# Fitting a nanobody to a RelE/ParE family toxin

How can one binder suit a surface where greasy valine, leucine and isoleucine side chains lie among acids, arginines and polar backbone groups? That is the problem posed by this site, built from the strands, helices and loops of a Sphingomonas RelE/ParE family toxin from a type II toxin-antitoxin system.

The target sequence: MAEVVWVGAATDQLVAIAAYIRQFNPKAADETAAKLRSLANSLSTLPRRGRPATADTRELTSVRPYIIRYRVSADGELVIILSVRHSRRRAS

The starting binder, a 116-residue nanobody: QVQLQESGGGLVQAGGSLRLSCVASGRGANTDKAVWFRQAPGKERKFVAAIYKTSTIYAESVKGRFTISRDNAKNTVHLQMNSLKPEDTAVYYCHSSNTATFANYWGKGTQVTVSS

A model of the two together, with the target as the first chain:
């Protein structure tokens, strides 16, 4: 099983997403944060299942409207979660 | 608690090499996993390389030229940068995080300037 590592930018983005939603719906904020965290951490198995994206990255898009971008090591033993963003934000 | 300090930056001609170091210190410091980022003027920080145990990931732009490694005895992570290009000019940051606490640790950065 692969080790899933969150970089600081990705954790900050998840926290910011949750904080924004919490202003309107605290229950939805907790649910969305939990879904995103669980989705990314599920990459410990079948880590190459995300759709290919630019610069040798992959994306998970099943928790709309959010996009999780990540990289996988060649041996499949390391996954780096690079960002969690809203689909309407500029992709970087 | 955790403090990261980068070193080894400088001015080098294109085609040259540099070896960056990142020393981790403080309570809970370790180098089991580490990430290098870089930031060119006016740009966002971009991923360069990551290491966990023996597994590594490289950005495509540096693959084959850069090598990340760690020296656990010294709580140090290295980035060996070969065949440097002007496009590699940036401030290089060492990053570590604790997934359980969501704590993020960044070094102050070390400047790398590659002249043509």
């Amino acid at each position: 099983m692969a080790e899933v590592v969150w970089v600081g930018a990705a954790t900050d983005q998840l926290v910011a997403i949750a904080a924004y939603i919490r202003q309107f719906n605290p229950k939805a904020a907790d649910e969305t944060a939990a879904k995103l965290r669980s989705l990314a951490n599920s990459l410990s198995t079948l880590p190459r299942r995300g759709r290919p994206a630019t610069a040798d990255t992959r994306e998970l898009t099943s928790v709309r409207p959010y996009i999780i971008r990540y990289r996988v090591s060649a041996d499949g033993e390391l996954v780096i979660i690079l960002s969690v963003r809203h689909s309407r934000r500029r992709a970087s | 608690q955790v403090q990261l300090q980068e070193s080894g930056g400088g001015l080098v001609q294109a085609g040259g090499s540099l070896r960056l170091s990142c020393v981790a210190s403080g309570r809970g410091a370790n180098t089991d996993k580490a990430v290098w980022f870089r930031q060119a003027p006016g740009k966002e920080r971009k991923f360069v390389a990551a290491i966990y145990k023996t597994s590594t990931i490289y950005a495509e732009s540096v693959k084959g030229r850069f090598t990340i490694s760690r020296d656990n005895a010294k709580n140090t992570v290295h980035l060996q940068m070969n065949s440097l290009k002007p496009e590699d000019t940036a401030v290089y940051y060492c990053h570590s995080s604790n997934t359980a606490t969501f704590a993020n640790y960044w070094g102050k950065g070390t400047q790398v300037t590659v002249s043509s």

Residues are numbered sequentially along each chain, not by an antibody scheme. Every structure and every change in binding here is computed rather than measured. Each step makes one or more swaps in the working design, meaning the best so far, and is judged against it.

1. Binder Tyr52, in CDR2, rests against target Glu3 and Leu78. Does Y52G help or harm binding? It is predicted to help greatly, and the swap is kept. Glycine only grazes those residues, but the backbone of neighboring binder Lys53 gains a hydrogen bond to target Glu3, while binder Phe102 leaves target Leu14. Removing the ring probably gives the loop the room or flexibility to settle against the target's strand.

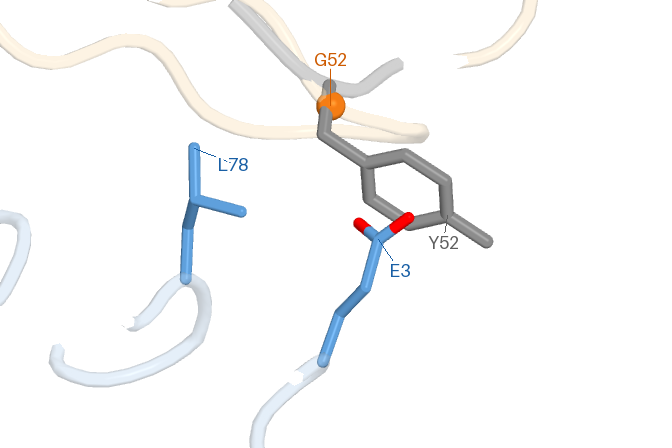
Y52G beside target Glu3 and Leu78, with the old side chain gray, the new one orange and target residues blue. In every panel, a dashed line is a polar contact in that particular model; the text goes by what most predictions agree on, which may be fewer bonds.

2. Binder Ser55, also in CDR2, hydrogen-bonds to target Asp75 and touches Leu78. Will S55T let the binder engage the target more strongly? No, far less strongly in the prediction, so serine stays. Threonine keeps both contacts and adds target Glu77, so the contacts do not explain the loss. Branching next to the backbone may strain this turn.

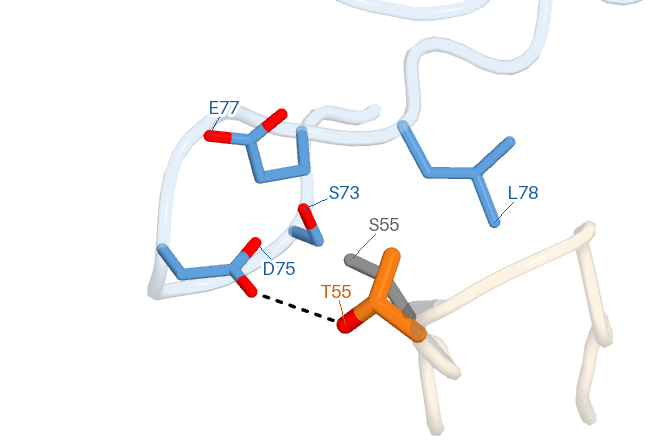
S55T with target Ser73, Asp75, Glu77 and Leu78.

3. Binder Ile57 in CDR2 lies against target Arg71, Val72, Ser73, Leu78 and Ile80, while binder Thr99 in CDR3 hardly reaches target Val4 and Val5. Does I57D+T99F give the target a stronger partner? Yes, a stronger one is predicted, and both swaps carry forward. Asp57 gives up much of the packing, retaining target Ser73, and forms a salt bridge with Arg71, which also gains a hydrogen bond from the backbone of binder Tyr58. Phe99 nestles against target Trp6, Thr11, Leu14 and Arg37. Charge pairing and ring burial may both contribute, but this step cannot separate them.

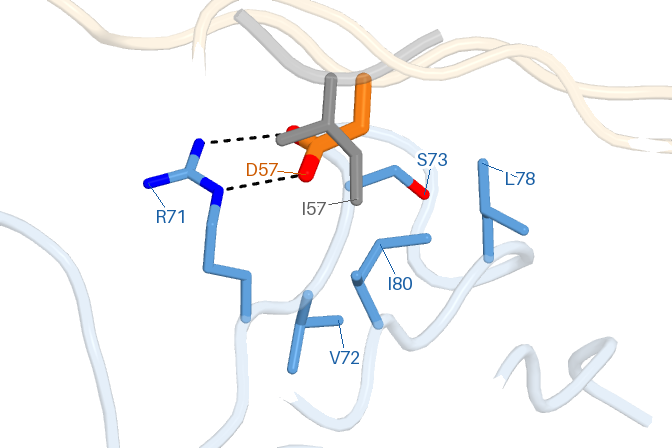
I57D with target Arg71, Val72, Ser73, Leu78 and Ile80.

4. Binder Asp57 now pairs with target Arg71 and touches Ser73. Is D57W a help or a harm? It is predicted to do great harm, and aspartate stays. The variant cannot be placed reliably on the target, so its contacts are unknown. Tryptophan removes the charge and is plausibly too bulky for the space.

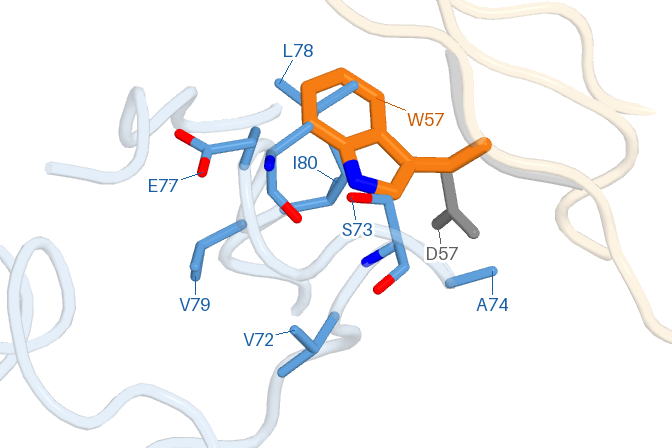
D57W laid onto the earlier design's pose, with target Val72, Ser73, Ala74, Glu77, Leu78, Val79 and Ile80.

5. In the binder's CDR2, Gly52 skims target Glu3 and Leu78, and Ala59 skims target Arg71. Will G52L+A59L make the binder engage more strongly? No, modelled binding is far weaker, and the pair is dropped. No trustworthy arrangement of the complex emerges. Leucine may refill the space opened in step 1, although the swap at 59 could also be responsible.

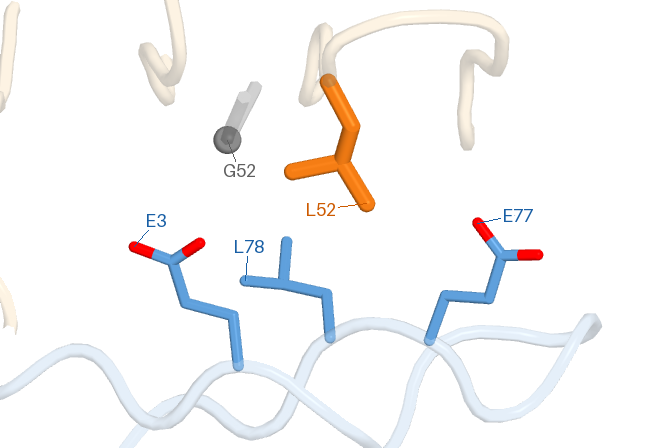
G52L with target Glu3, Glu77 and Leu78.

6. Binder Thr56 in CDR2 makes only glancing contact with target Ser73 and Leu78. Does T56N produce a stronger partner than the working design? No, an equivalent one is predicted, and threonine stays. Asparagine is just as peripheral, which probably explains the tolerance. A new backbone hydrogen bond from binder Glu60 to target Asp56 brings no evident benefit.

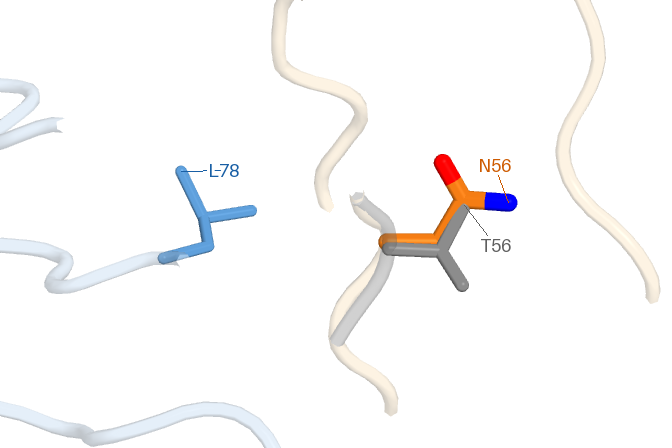
T56N beside target Leu78.

7. Target Arg71 holds binder Asp57 by a salt bridge and binder Tyr58 by its backbone, and Asp57 also meets target Ser73. Does D57E+Y58Q help or harm? It harms predicted binding and is set aside. All those contacts survive, and Glu57 adds target Ile80, so no lost contact accounts for the result. The longer acid may fit awkwardly, or the tyrosine ring may support the binder's own structure.

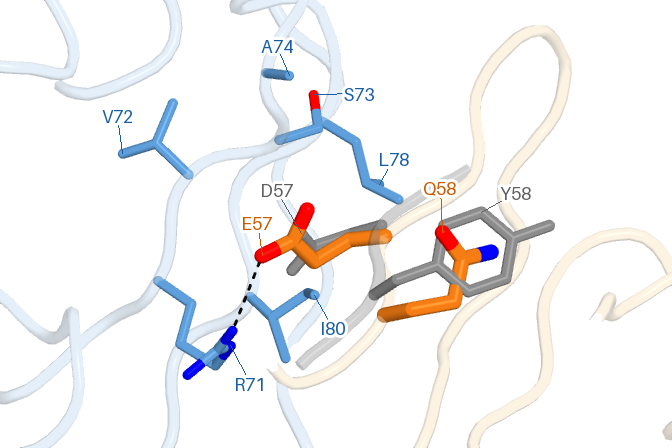
D57E+Y58Q with target Arg71, Val72, Ser73, Ala74, Leu78 and Ile80.

8. Binder Ser55 bonds to target Asp75 and now leans on Glu77, while binder Ala59 just brushes target Arg71. Will S55T+A59P strengthen engagement? No, it is computed to be far weaker, and neither swap is kept. Thr55 adds target Leu78 to its contacts and Pro59 remains marginal. In CDR3, Phe99 loses target Thr11, and Phe102 trades target Val15 for Arg37. Step 2 suggests that threonine could suffice for the loss, leaving proline's effect unknown.

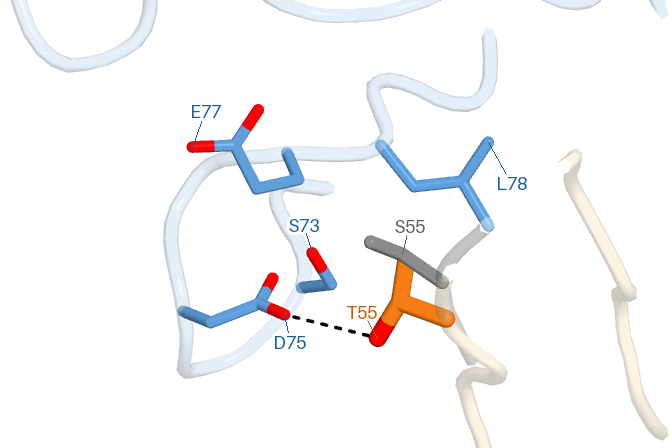
S55T near target Ser73, Asp75, Glu77 and Leu78.

9. Binder Asp57 contacts target Arg71 and Ser73, and binder Phe99 covers target Trp6, Thr11, Leu14 and Arg37. Does D57L+F99S offer the target a stronger partner? No, the prediction is a weaker one, and the working design stands. Leu57 lies along target Arg71, Val72 and Ser73 without a salt bridge, and binder Tyr58 loses its backbone bond. Ser99 finds no lasting contact, though binder Phe102 shifts from target Val15 to Leu14 and Arg37. That shift apparently cannot make up for the combined loss of charge and ring.

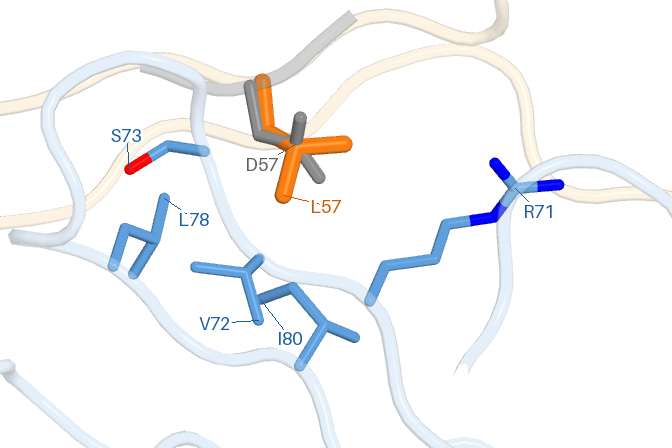
D57L with target Arg71, Val72, Ser73, Leu78 and Ile80.

10. In CDR2, binder Ala50 sits against target Ile80, and the backbone of binder Tyr58 bonds to target Arg71. Does A50L+Y58W help or harm binding? The predicted harm is large, and both swaps are discarded. The binder has no dependable placement from which to read contacts. Leucine may crowd a spot where a methyl group already reaches the target, but tryptophan cannot be cleared of blame.

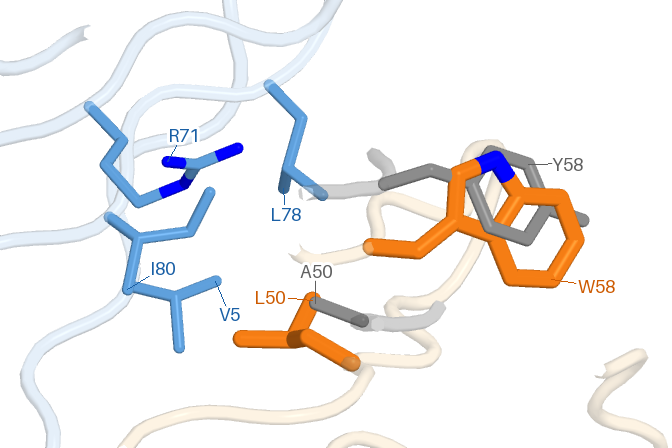
A50L+Y58W with target Val5, Arg71, Leu78 and Ile80.

11. Binder Val35 in CDR1 makes faint contact with target Val7. Will V35F let the binder engage more strongly? Yes, far more strongly by prediction, and it joins the working design. The ring spans target Val5, Val7 and Ile80. Binder Asp57 also reaches Ile80 and the backbone of binder Glu60 bonds to target Asp56, while binder His95 loses its packing against Val7. Phenylalanine probably fills a gap over this hydrophobic patch, shielding it from water.

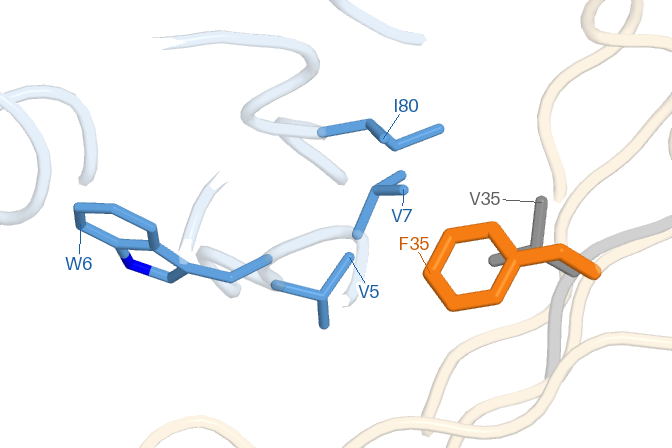
V35F with target Val5, Trp6, Val7 and Ile80.

12. Binder Gly52 still only grazes target Glu3 and Leu78. Does G52F make a stronger partner? No, a weaker one is expected, so glycine stays. The ring contacts target Glu3, Val5 and Leu78. Binder Lys53 exchanges its backbone bond to Glu3 for a salt bridge, and binder Ser55 leaves target Asp75 and Glu77 for Leu78. In keeping with the tyrosine and leucine results, bulk here seems to displace the loop at a cost that extra packing does not repay.

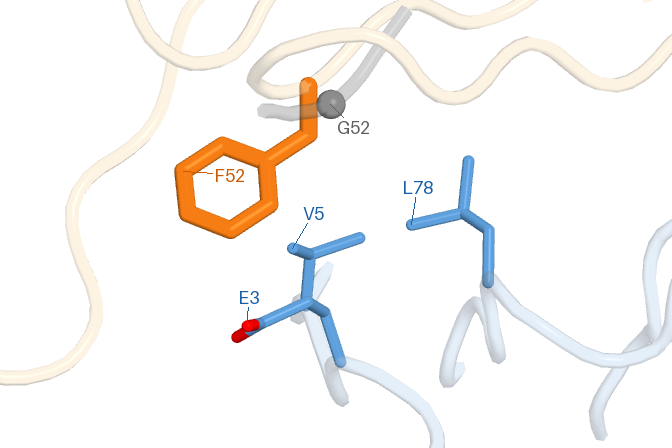
G52F with target Glu3, Val5 and Leu78.

13. Binder Phe102 in CDR3 rests on Thr11 and Val15 of a target helix. Does F102L help or harm? Neither, really: predicted binding is about the same, and phenylalanine stays. Leucine scarcely reaches either residue, and binder Glu60 loses its backbone bond to target Asp56. These contacts appear to contribute little.

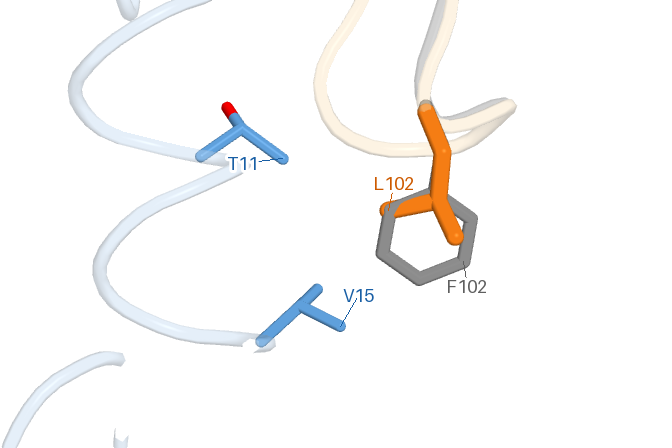
F102L with target Thr11 and Val15.

14. Binder Asp57 pairs with target Arg71 while touching Ser73 and Ile80. Will D57E alone tighten engagement? No, the modelled binder engages less strongly, and aspartate is retained. Glutamate has the same charge and the same partners, so contacts offer no explanation. Its extra methylene may force a less comfortable geometry on the salt bridge, which would also fit step 7.

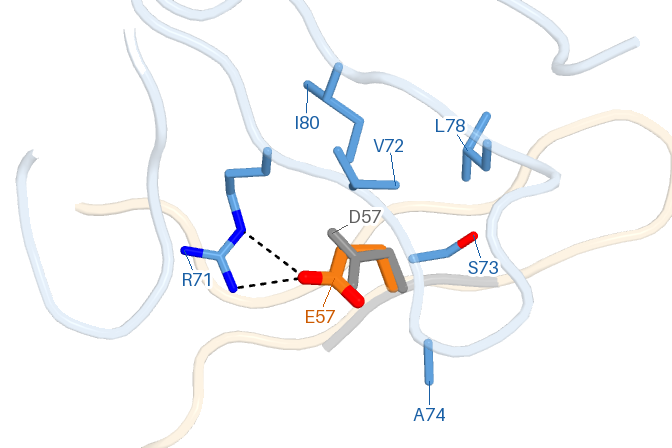
D57E with target Arg71, Val72, Ser73, Ala74, Leu78 and Ile80.

15. Binder Phe99 lies among target Trp6, Thr11, Leu14 and Arg37. Does the target get a stronger partner from F99N? No, it gets a weaker one in the prediction, and the ring stays. Asparagine hydrogen-bonds to the backbone of target Val4 and Trp6 and still touches Trp6, but abandons the other three. Those bonds partly just replace bonds to water, so they probably return less than a buried ring does.

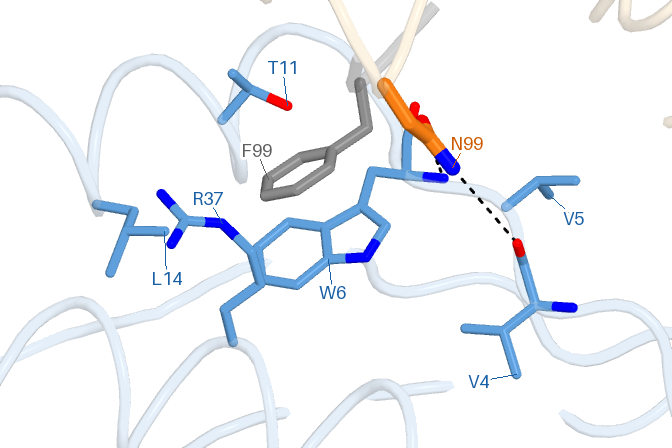
F99N with target Val4, Val5, Trp6, Thr11, Leu14 and Arg37.

16. Binder His95 in CDR3 hydrogen-bonds to the backbone of target Gly8. Is H95T helpful or harmful? It is predicted to be very harmful and is not kept. Threonine loses the bond and merely brushes target Val7, while binder Phe99 comes away from target Trp6, Thr11 and Leu14. Histidine seems to provide an anchor, and the disturbance further along the loop may compound its loss.

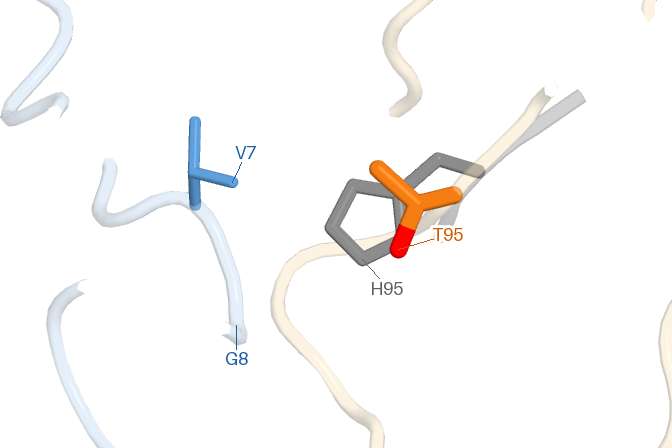
H95T with target Val7 and Gly8.

17. Starting again from binder His95 and its bond to target Gly8, will H95S give stronger engagement? No, computed binding is weaker, and histidine remains. Serine makes no persistent contact, binder Phe35 loses target Ile80, and binder Glu60 loses its bond to target Asp56. Serine is probably too short to reach Gly8. Binder Phe99 keeps its contacts, which may be why the drop is smaller than with threonine.

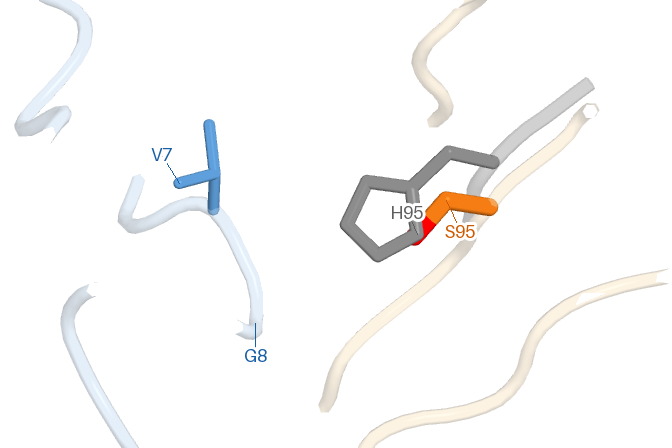
H95S with target Val7 and Gly8.

18. Binder Ser55 hydrogen-bonds to target Asp75 and lies against Glu77. Does S55I yield a stronger partner? No, a far weaker one is predicted, so serine stays. Isoleucine meets target Glu77 and Leu78 but has no hydroxyl for Asp75, and the backbone bond from binder Glu60 to target Asp56 disappears. Because threonine keeps the Asp75 bond and also fares badly, their shared branching is the likelier common cause.

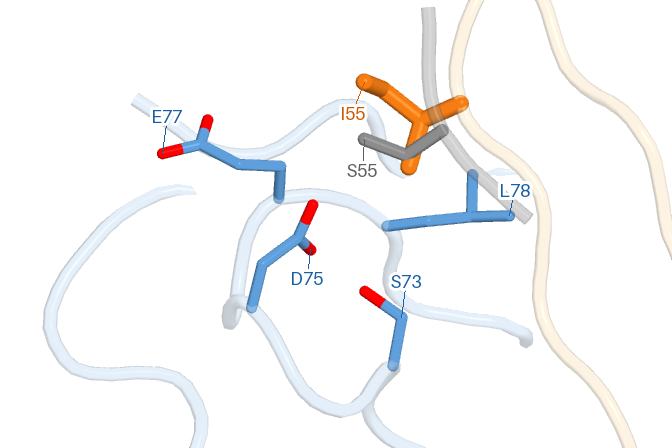
S55I with target Ser73, Asp75, Glu77 and Leu78.

19. Binder Thr56 skims target Ser73 and Leu78, and binder His95 bonds to target Gly8. Does T56L+H95R help or harm? It greatly harms predicted binding, and the pair is dropped. Leu56 stays peripheral, while Arg95 loses the bond and only grazes target Ala9. Binder Ser55 shifts its hydrogen bond from target Asp75 to the Glu77 backbone, and binder Lys53 loses packing against target Glu3. Earlier steps point to the missing histidine, though leucine may contribute by unsettling CDR2.

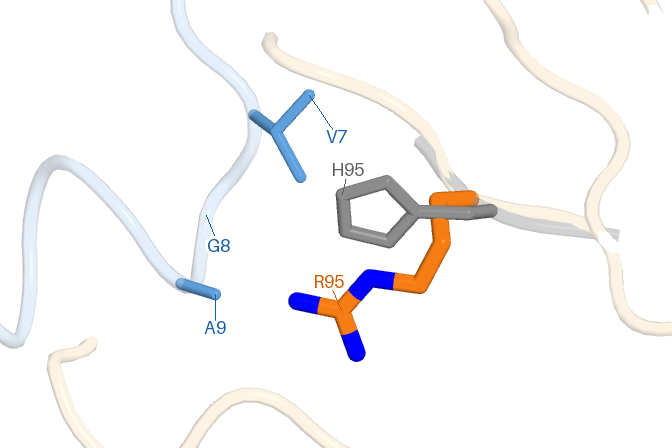
H95R with target Val7, Gly8 and Ala9.

The best design overall carries V35F+Y52G+I57D+T99F. It is predicted to bind far better than the starting nanobody, and its interface is modelled with confidence.

Its sequence: QVQLQESGGGLVQAGGSLRLSCVASGRGANTDKAFWFRQAPGKERKFVAAIGKTSTDYAESVKGRFTISRDNAKNTVHLQMNSLKPEDTAVYYCHSSNFATFANYWGKGTQVTVSS

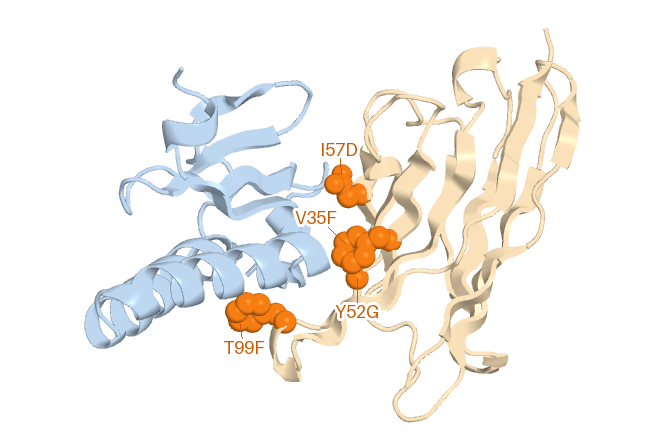
The whole final complex, with the target pale blue, the binder pale orange and the side chains that differ from the start as orange spheres.

What, then, does this target want? The predictions favor aromatic rings at binder position 35, over target Val5, Val7 and Ile80, and at binder position 99, against target Trp6, Thr11, Leu14 and Arg37. Around them they favor closely fitted polar residues: binder His95 for the backbone of target Gly8, binder Ser55 for target Asp75, and binder Asp57 for target Arg71. Aspartate outperforms glutamate and tryptophan there, though it is never compared with the original isoleucine in isolation. Glycine is favored at binder position 52, apparently letting the neighboring backbone reach target Glu3.

The predictions argue against bulk at binder position 52, branching at 55, a longer acid or a large ring at 57, small polar residues at 99, and each tested replacement of His95. Binder positions 50, 58 and 59 change only in losing pairs, so their individual needs remain uncertain, while 56 tolerates asparagine and 102 tolerates leucine. Extra contacts alone are a poor guide here, since several swaps add them and still weaken predicted binding.